# Mutating a nanobody against a DUF4375 domain-containing protein

The target is a DUF4375 domain-containing protein from Micromonosporaceae.

Target sequence: MYEPDKSRTLEEIEDDYWGEPPTDATRLISTAYALHKQPIGALGVEGLRLLISQQIGLEALVPVALDQIERDPLAEGDFYPGDLLDALMRRVPESHWQAHEDQRARVRTVAESLDPEETFDLLYARATEFLSR

Starting nanobody, numbered sequentially along its chain: DVQLQESGGGSVQAGGSLTLSCTASGLIYEIDQMGWYRQAPGKERELIATIVLEIYPYYKDSVQGRFIITRDNTGDNTKSTVTLQMNRLKPEDTAVYYCNTQERYTFRKTWGQGTRVTVSS

Structure prediction before any mutation:
């Protein structure tokens, strides 16, 4: 299991320095550039959700996101309760899970814990699909 | 209280298209999720498509790529309308389609009366 140094930024961890965003960057692109330069321990739920949804920094960020959803399966970024968990289940590729079976097991455990009466049907359906893989 | 008004549906030949619509009114500020379930004769009601806010649609595998869900709120936020465009319909899509809503904090659901869709071979 990989335990990243949370005081480091993604660009430091990955040795991949992006420089400044293009002058015509969308808000999404500009935000991703800014988050790429922040210590990963300082990323909030929305920062993690955004970067994971863009498949940026998965090796370093998935463990950090797992800590968050294990504390609160319904951890909420900018959109809805559980949108971080949903991003993990929806956007992390199968190749990542195959390389990190321990991390897959942690997501499965959180998905199994969802209460259908306290969860959006979308999130519960996504969890059910994830658990069927 | 949330009130749902459903429209659309009817009969179509296989390969055809239909559009379902559902408008939620009343206390809609708390509604995050809107979508459709369907129930074929002798089968359990199943979630087929849903959307949170206007952002993340979900589709059951059997309709992925054929059905498109969209959602719009009126400018004064007194109504929210969800639309299901159903394309390349198959006889196995024959069912009663129920609009539903789900509230953000309570997760409480409200159900429509149901809209019959019949797809003939």

All structures here are computed, so every effect on binding is a prediction rather than a measurement.

## Candidate 1: V52I, I55W and F107G

In the binder's CDR2, Val52 rests against target Tyr80 and Ile55 against target Phe79, while Phe107 in CDR3 covers target Glu118, Thr119 and Phe120. The triple change is predicted to hurt binding badly. No reliable complex emerges, and the starting design stays. Crowding in CDR2 or loss of the Phe107 ring could be responsible.

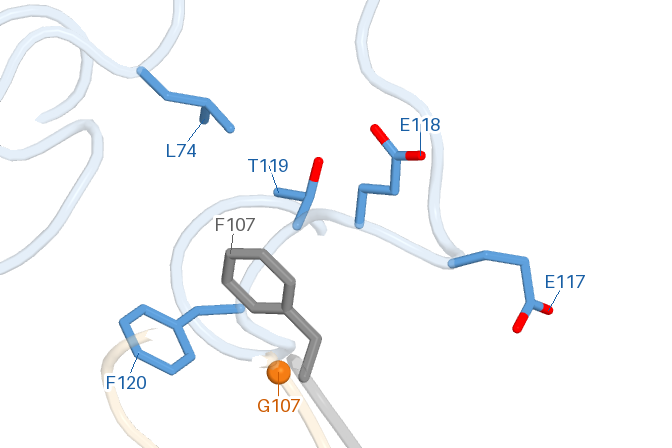
F107G near target Leu74, Glu118, Thr119 and Phe120, with the old side chain gray, the new one orange and target residues blue. Each close-up shows one of several predicted models, with close polar atoms joined by dashes; the discussion ignores those that don't recur across predictions.

## Candidate 2: Y58W

Binder Tyr58, in CDR2, lies against the target's helical residues Leu122, Ala125 and Arg126. Taken alone, Y58W may well bind more tightly than the starting design, according to the prediction, and it is carried forward. Tryptophan keeps those contacts and also touches and hydrogen-bonds to target Glu129. In CDR3, Tyr105 gains target Glu76 and Pro81, and Phe107 gains target Leu74. The indole probably suits the helix by pairing a broad face with a hydrogen-bond donor.

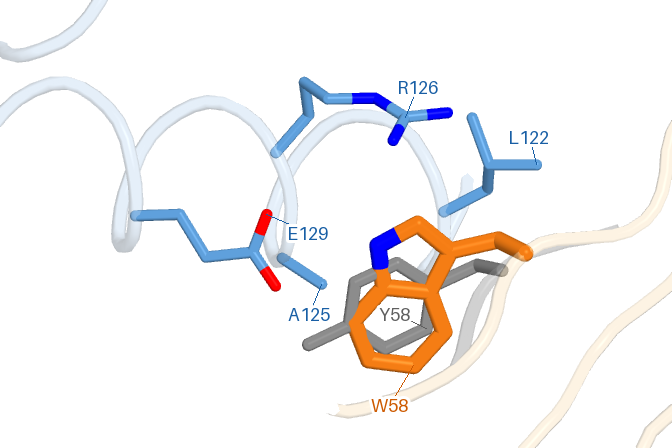
Y58W beside target Leu122, Ala125, Arg126 and Glu129.

## Candidate 3: W58Q, E103P and Y105S

Binder Trp58 spans the target helix from Leu122 to Glu129. In CDR3, Glu103 grazes target Phe120, and Tyr105 hydrogen-bonds to target Glu76 and leans on Pro81. Versus the best design so far, this variant is predicted to be a far weaker binder and is dropped. It cannot be placed on the target with confidence. Removing aromatic surface and constraining CDR3 with proline are both plausible causes.

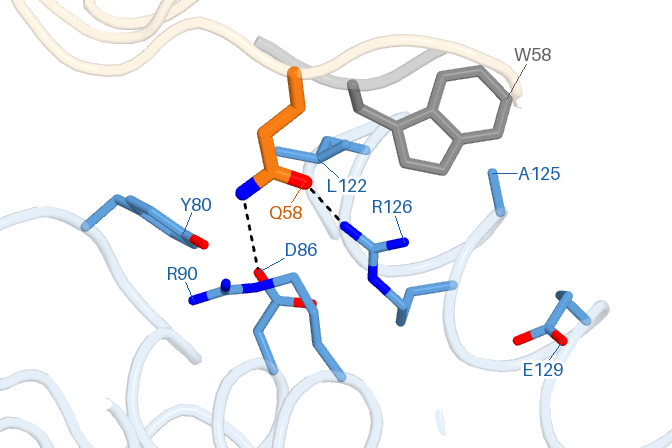
W58Q with target Leu122, Ala125, Arg126 and Glu129 among its neighbors.

## Candidate 4: V52P, N100H and Y105I

Binder Val52 touches target Tyr80 and Leu122, Asn100 in CDR3 skims target Asp121, and Tyr105 meets target Glu76 and Pro81. Together the mutations produce looser predicted binding and are discarded. Pro52 keeps only Leu122, His100 remains marginal, and Ile105 has no lasting partner. Binder Gln33, Leu53 and Arg104 also lose contacts, suggesting a disturbance spread across the loops.

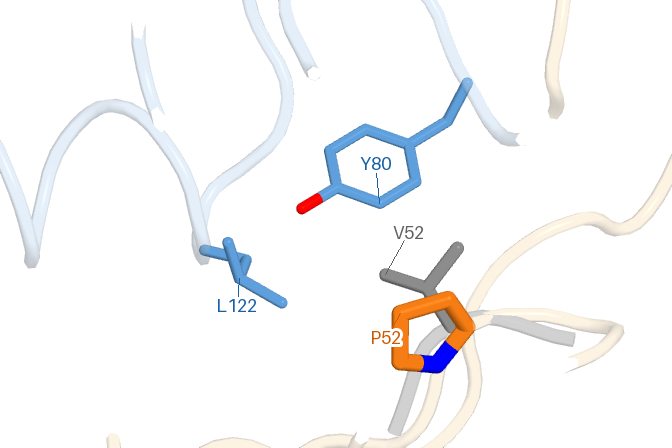
V52P beside target Tyr80 and Leu122.

## Candidate 5: Y105G

This mutation removes the binder side chain that hydrogen-bonds to target Glu76 and rests on Pro81. The Y105G change is predicted to be neutral for binding and is not kept. Glycine makes neither contact, so both appear dispensable. The preceding two setbacks therefore probably involve more than the loss of Tyr105.

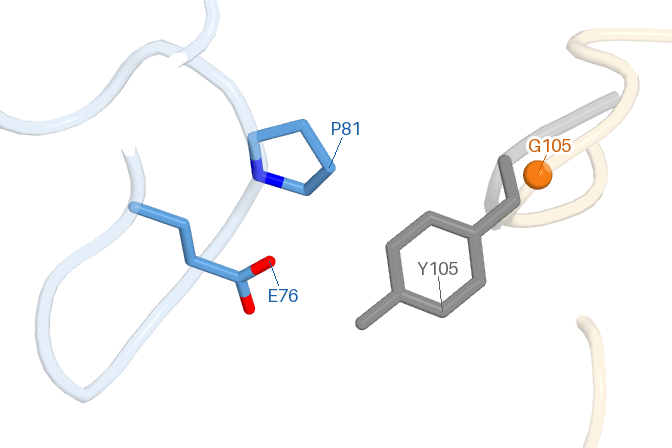
Y105G near target Glu76 and Pro81.

## Candidate 6: T106Y

Binder Thr106, in CDR3, only brushes target Glu117. In the model, T106Y may well bind as tightly as the best design so far, which stays in place. The larger ring finds no further partner. Binder Tyr105 loses target Glu76 and Pro81, again at no evident cost.

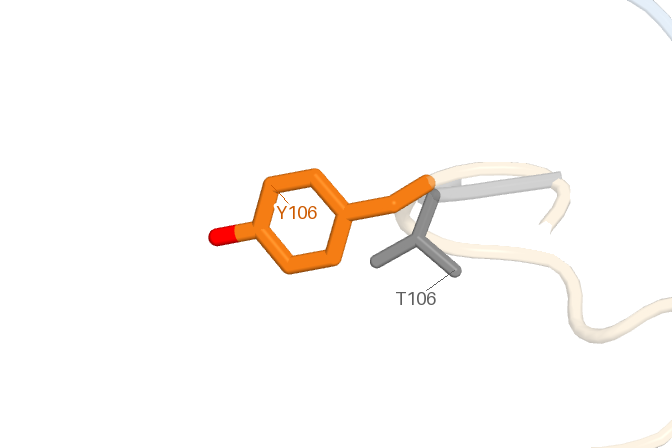
T106Y, with no target residue close enough to be drawn.

## Candidate 7: D32S

Binder Asp32, in CDR1, lies against target Phe120. Versus the best design so far, D32S is probably an equally good binder by prediction, and it is not adopted. Serine keeps the contact, which suggests that the negative charge matters little beside this ring.

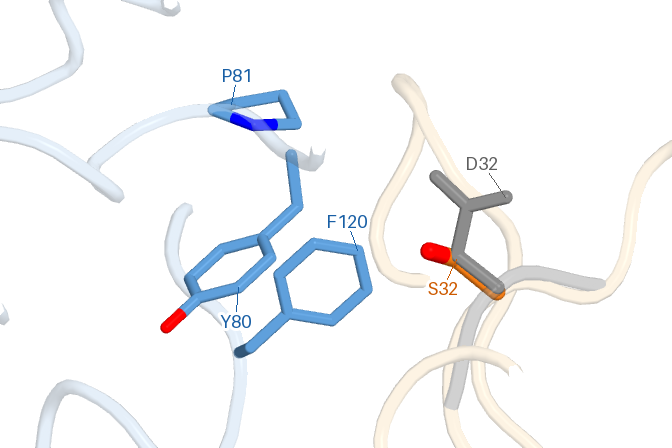
D32S near target Tyr80, Pro81 and Phe120.

## Candidate 8: Q33A and W58Y

Binder Gln33, in CDR1, touches target Phe120 and Asp121 and hydrogen-bonds to the backbone of Leu122, while Trp58 covers the nearby helix. The pair produces equivalent predicted binding and is set aside. Ala33 retains only Phe120. Tyr58 loses target Arg126 but, unlike in the starting design, hydrogen-bonds to Glu129. Reaching that glutamate may matter more than which ring does so.

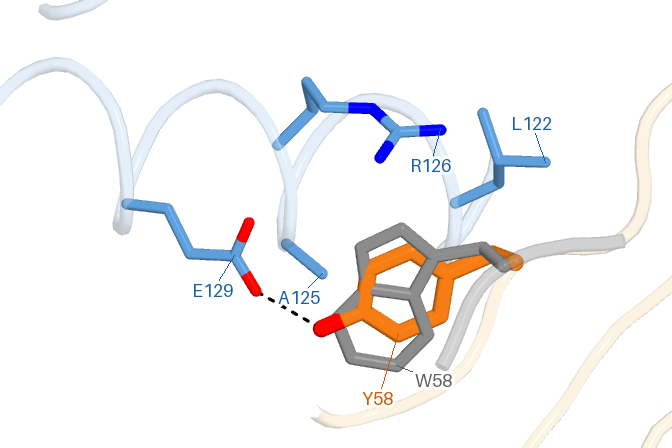
W58Y beside target Leu122, Ala125, Arg126 and Glu129.

## Candidate 9: Q33A and V52A

Binder Gln33 meets the target from Phe120 to Leu122, and Val52 sits between target Tyr80 and Leu122. The double change is predicted to be neutral for binding and is not retained. Ala33 still touches Phe120 and Ala52 still touches Tyr80. A methyl group seems sufficient at each site, and the Gln33 hydrogen bond looks optional.

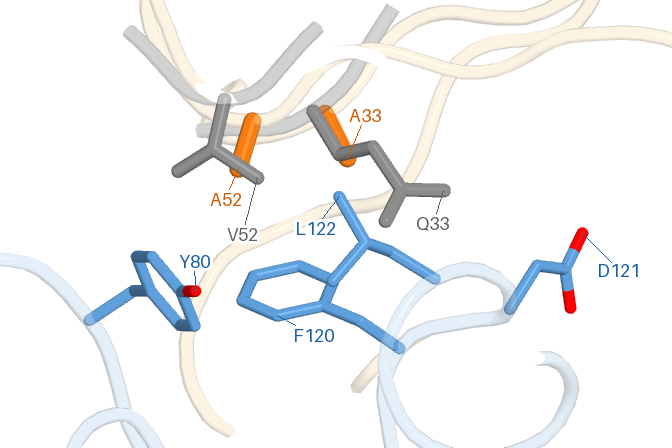
Q33A and V52A near target Tyr80, Phe120, Asp121 and Leu122.

## Candidate 10: Y56F, Q102Y and K109H

Binder Tyr56, in CDR2, contacts target Phe79. In CDR3, Gln102 touches target Phe120 and hydrogen-bonds to the backbone of Thr119 and Asp121, while Lys109 forms a salt bridge with Asp121. This variant may well bind far less tightly, as modeled, and is rejected. No dependable binding arrangement appears. Tyrosine is unlikely to reproduce the amide's hydrogen bonds, and histidine is shorter than lysine and mostly uncharged, though no single mutation can be blamed.

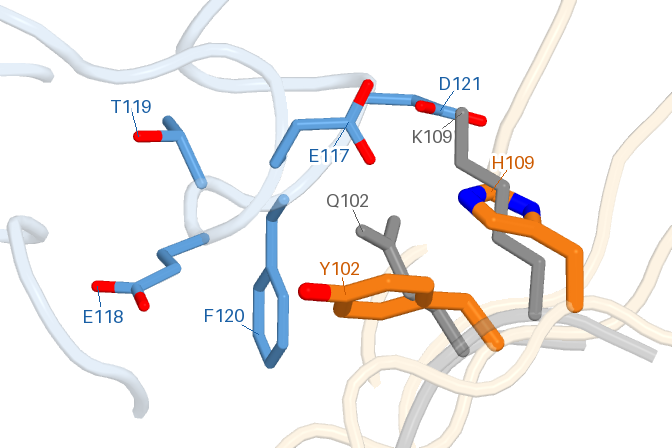
Q102Y and K109H beside the target stretch from Glu117 to Asp121.

## Candidate 11: T50S

Binder Thr50, in CDR2, rests on target Leu122. Versus the best design so far, T50S is expected to be an equally good binder, and threonine stays. Serine only grazes the leucine, so the missing methyl group apparently contributes little.

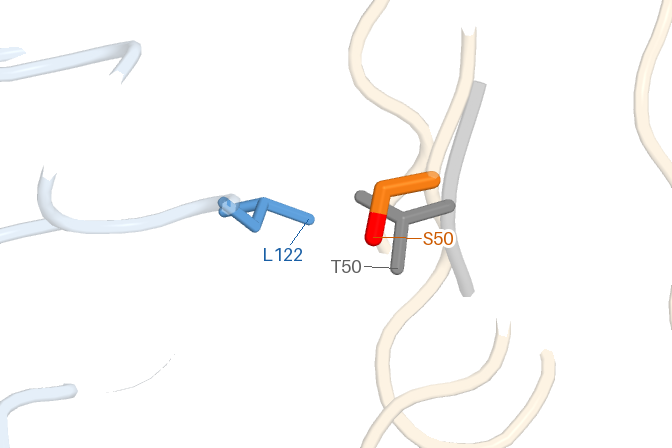
T50S beside target Leu122.

## Candidate 12: L53P

Binder Leu53, in CDR2, lies against target Phe79. Compared with the best design so far, L53P produces tighter predicted binding and is carried forward. Proline itself makes no persistent contact. However, binder Glu54 gains target Phe79, Ile55 gains target Tyr80, and the Tyr56 backbone hydrogen-bonds to target Arg126. By restricting the backbone, proline probably favors a loop shape that presents its neighbors better.

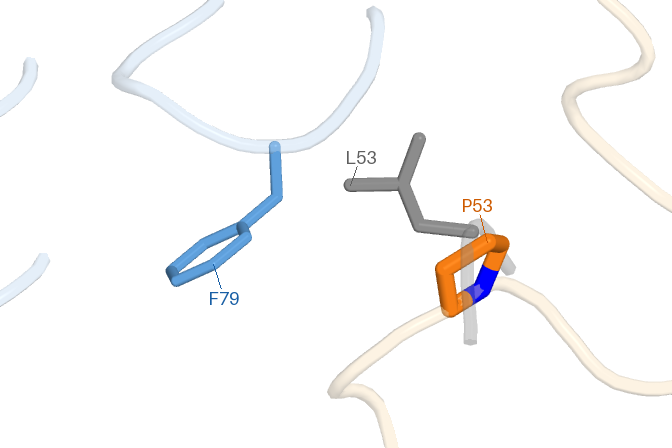
L53P near target Phe79.

## Candidate 13: D32G and E103D

Binder Asp32 now has no regular target partner, and Glu103 just brushes target Phe120. The paired change is predicted to be neutral for binding and is not kept. Both new residues skim Phe120. Binder Arg104 loses target Pro81 and Tyr105 loses target Glu76, suggesting that these contacts are peripheral.

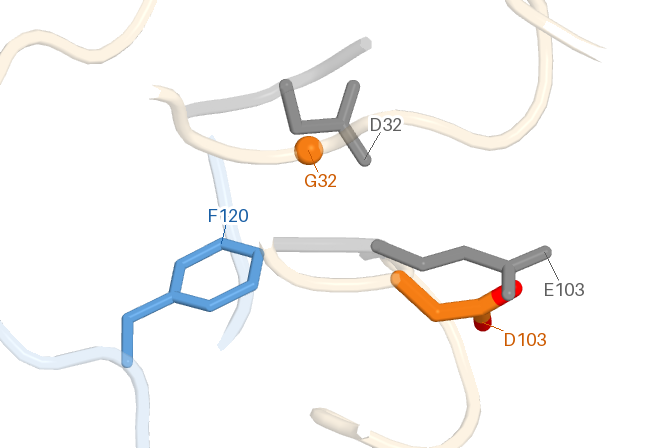
E103D and D32G near target Phe120.

## Candidate 14: D32N, Q33I and Y105F

Binder Asp32 holds no lasting contact, Gln33 engages the target from Phe120 to Leu122, and Tyr105 meets target Glu76 and Pro81. In the prediction, this variant may well bind far less tightly than the best design so far, and it is dropped. Ile33 keeps only Phe120, while Asn32 and Phe105 stay unengaged. Binder Trp58 regains target Arg126, but Ile55 loses target Tyr80, Tyr56 its bond to Arg126, and Phe107 target Leu74.

Since alanine at 33 and glycine at 105 were tolerated earlier, their missing contacts explain little. Branched isoleucine may fit poorly, but it is never tested alone.

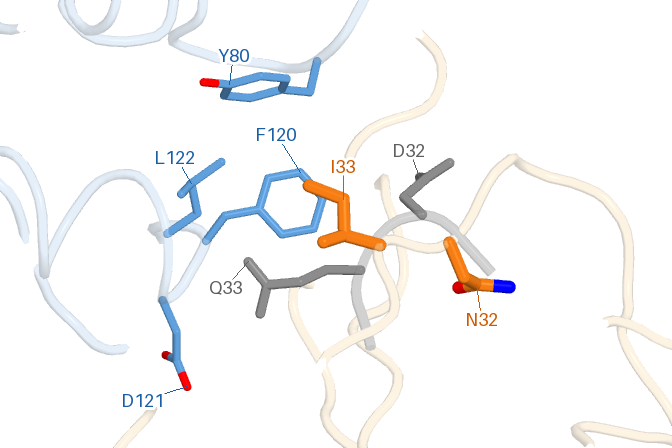
Q33I and D32N near target Tyr80, Phe120, Asp121 and Leu122.

## Candidate 15: F107L

Binder Phe107 touches target Leu74, Pro81, Glu118, Thr119 and Phe120. Versus the best design so far, F107L is predicted to be the weaker binder, so phenylalanine stays. Leucine loses Leu74 and Pro81. Although binder Trp58 regains target Arg126, Ile55 loses target Tyr80, and Gln102 and Arg104 lose hydrogen bonds to the target backbone at Thr119 and Phe79, respectively. The flat ring probably bridges these target loops and steadies CDR3 as leucine cannot.

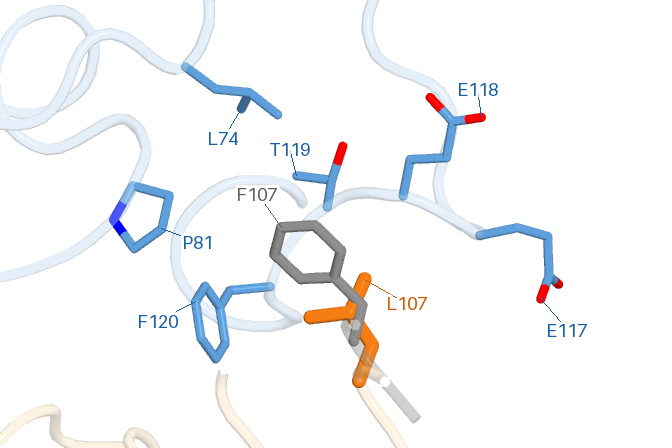
F107L among target Leu74, Pro81, Glu118, Thr119 and Phe120.

## Candidate 16: Q33A, E54G and Y56T

Binder Gln33 contacts the target from Phe120 to Leu122, Glu54 leans on target Phe79, and the Tyr56 backbone bonds to target Arg126. Together the mutations produce tighter predicted binding, and all three are carried forward. Ala33 keeps Phe120, Gly54 grazes Phe79, Thr56 preserves the backbone bond, and binder Ile55 gains target Leu122. Smaller residues may let CDR2 settle more comfortably, but the contacts do not reveal which mutation helps.

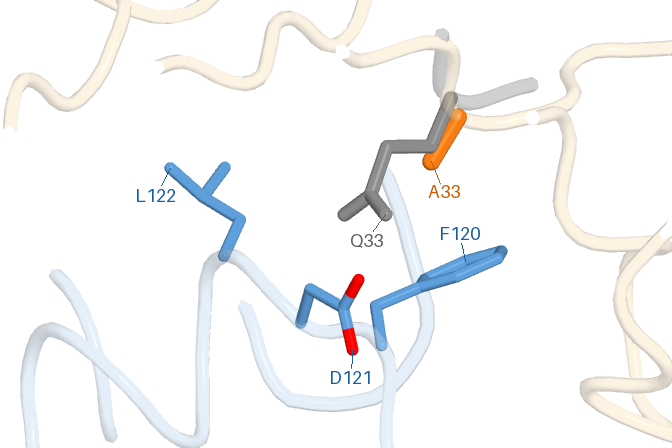
Q33A beside target Phe120, Asp121 and Leu122.

## Candidate 17: D32G and P57T

Binder Asp32 lacks a consistent partner, and Pro57, in CDR2, brushes target Arg126. The combined change is predicted to help binding and is kept. Gly32 skims target Phe120, and the Thr57 backbone hydrogen-bonds to Arg126. Binder Thr56 gains target Tyr80, while Ile55 loses target Phe79, Tyr80 and Leu122. Replacing proline may free the backbone to meet the arginine, although a contribution from D32G cannot be excluded.

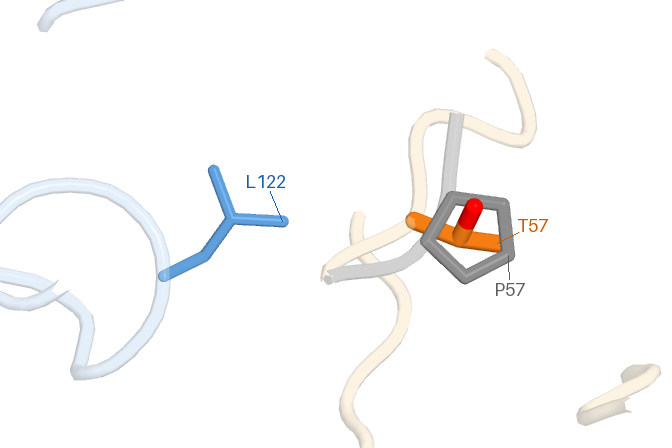
P57T near target Leu122.

## What the predictions favor

The best design overall is candidate 17, which carries D32G, Q33A, L53P, E54G, Y56T, P57T and Y58W and is predicted to bind far better than the starting nanobody.

Final sequence: DVQLQESGGGSVQAGGSLTLSCTASGLIYEIGAMGWYRQAPGKERELIATIVPGITTWYKDSVQGRFIITRDNTGDNTKSTVTLQMNRLKPEDTAVYYCNTQERYTFRKTWGQGTRVTVSS

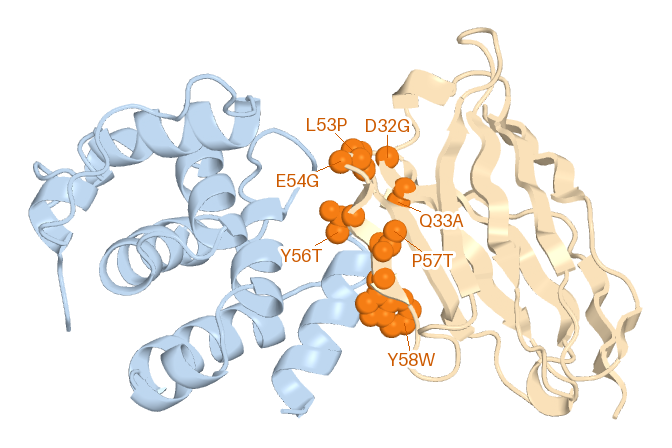
The final complex, with the target pale blue, the binder pale orange and side chains that differ from the start as orange spheres.

The predictions favor a binder that surrounds target Phe120, Asp121 and Leu122. Binder position 107 prefers phenylalanine, which reaches from Phe120 across to target Leu74 and Pro81. Binder Gln102 supplies an amide for the target backbone, Lys109 and framework Tyr37 meet target Asp121, and Arg104 pairs with target Glu76. These polar contacts persist from the starting design, though none is tested alone.

On the target helix, the models favor an aromatic residue at binder position 58 that can donate a hydrogen bond to Glu129. In CDR2 they favor proline at 53, small residues at 54 and 56, and a backbone at 57 that reaches target Arg126, although only the proline's benefit is isolated. Binder positions 32, 33, 50, 52 and 105 tolerate small side chains, and extra bulk at 106 brings nothing.

The predictions argue against shrinking Phe107. They also advise caution with combinations that replace Gln102 and Lys109, put proline at 52 or 103, or add bulk at 33 or in CDR2 at 52 and 55.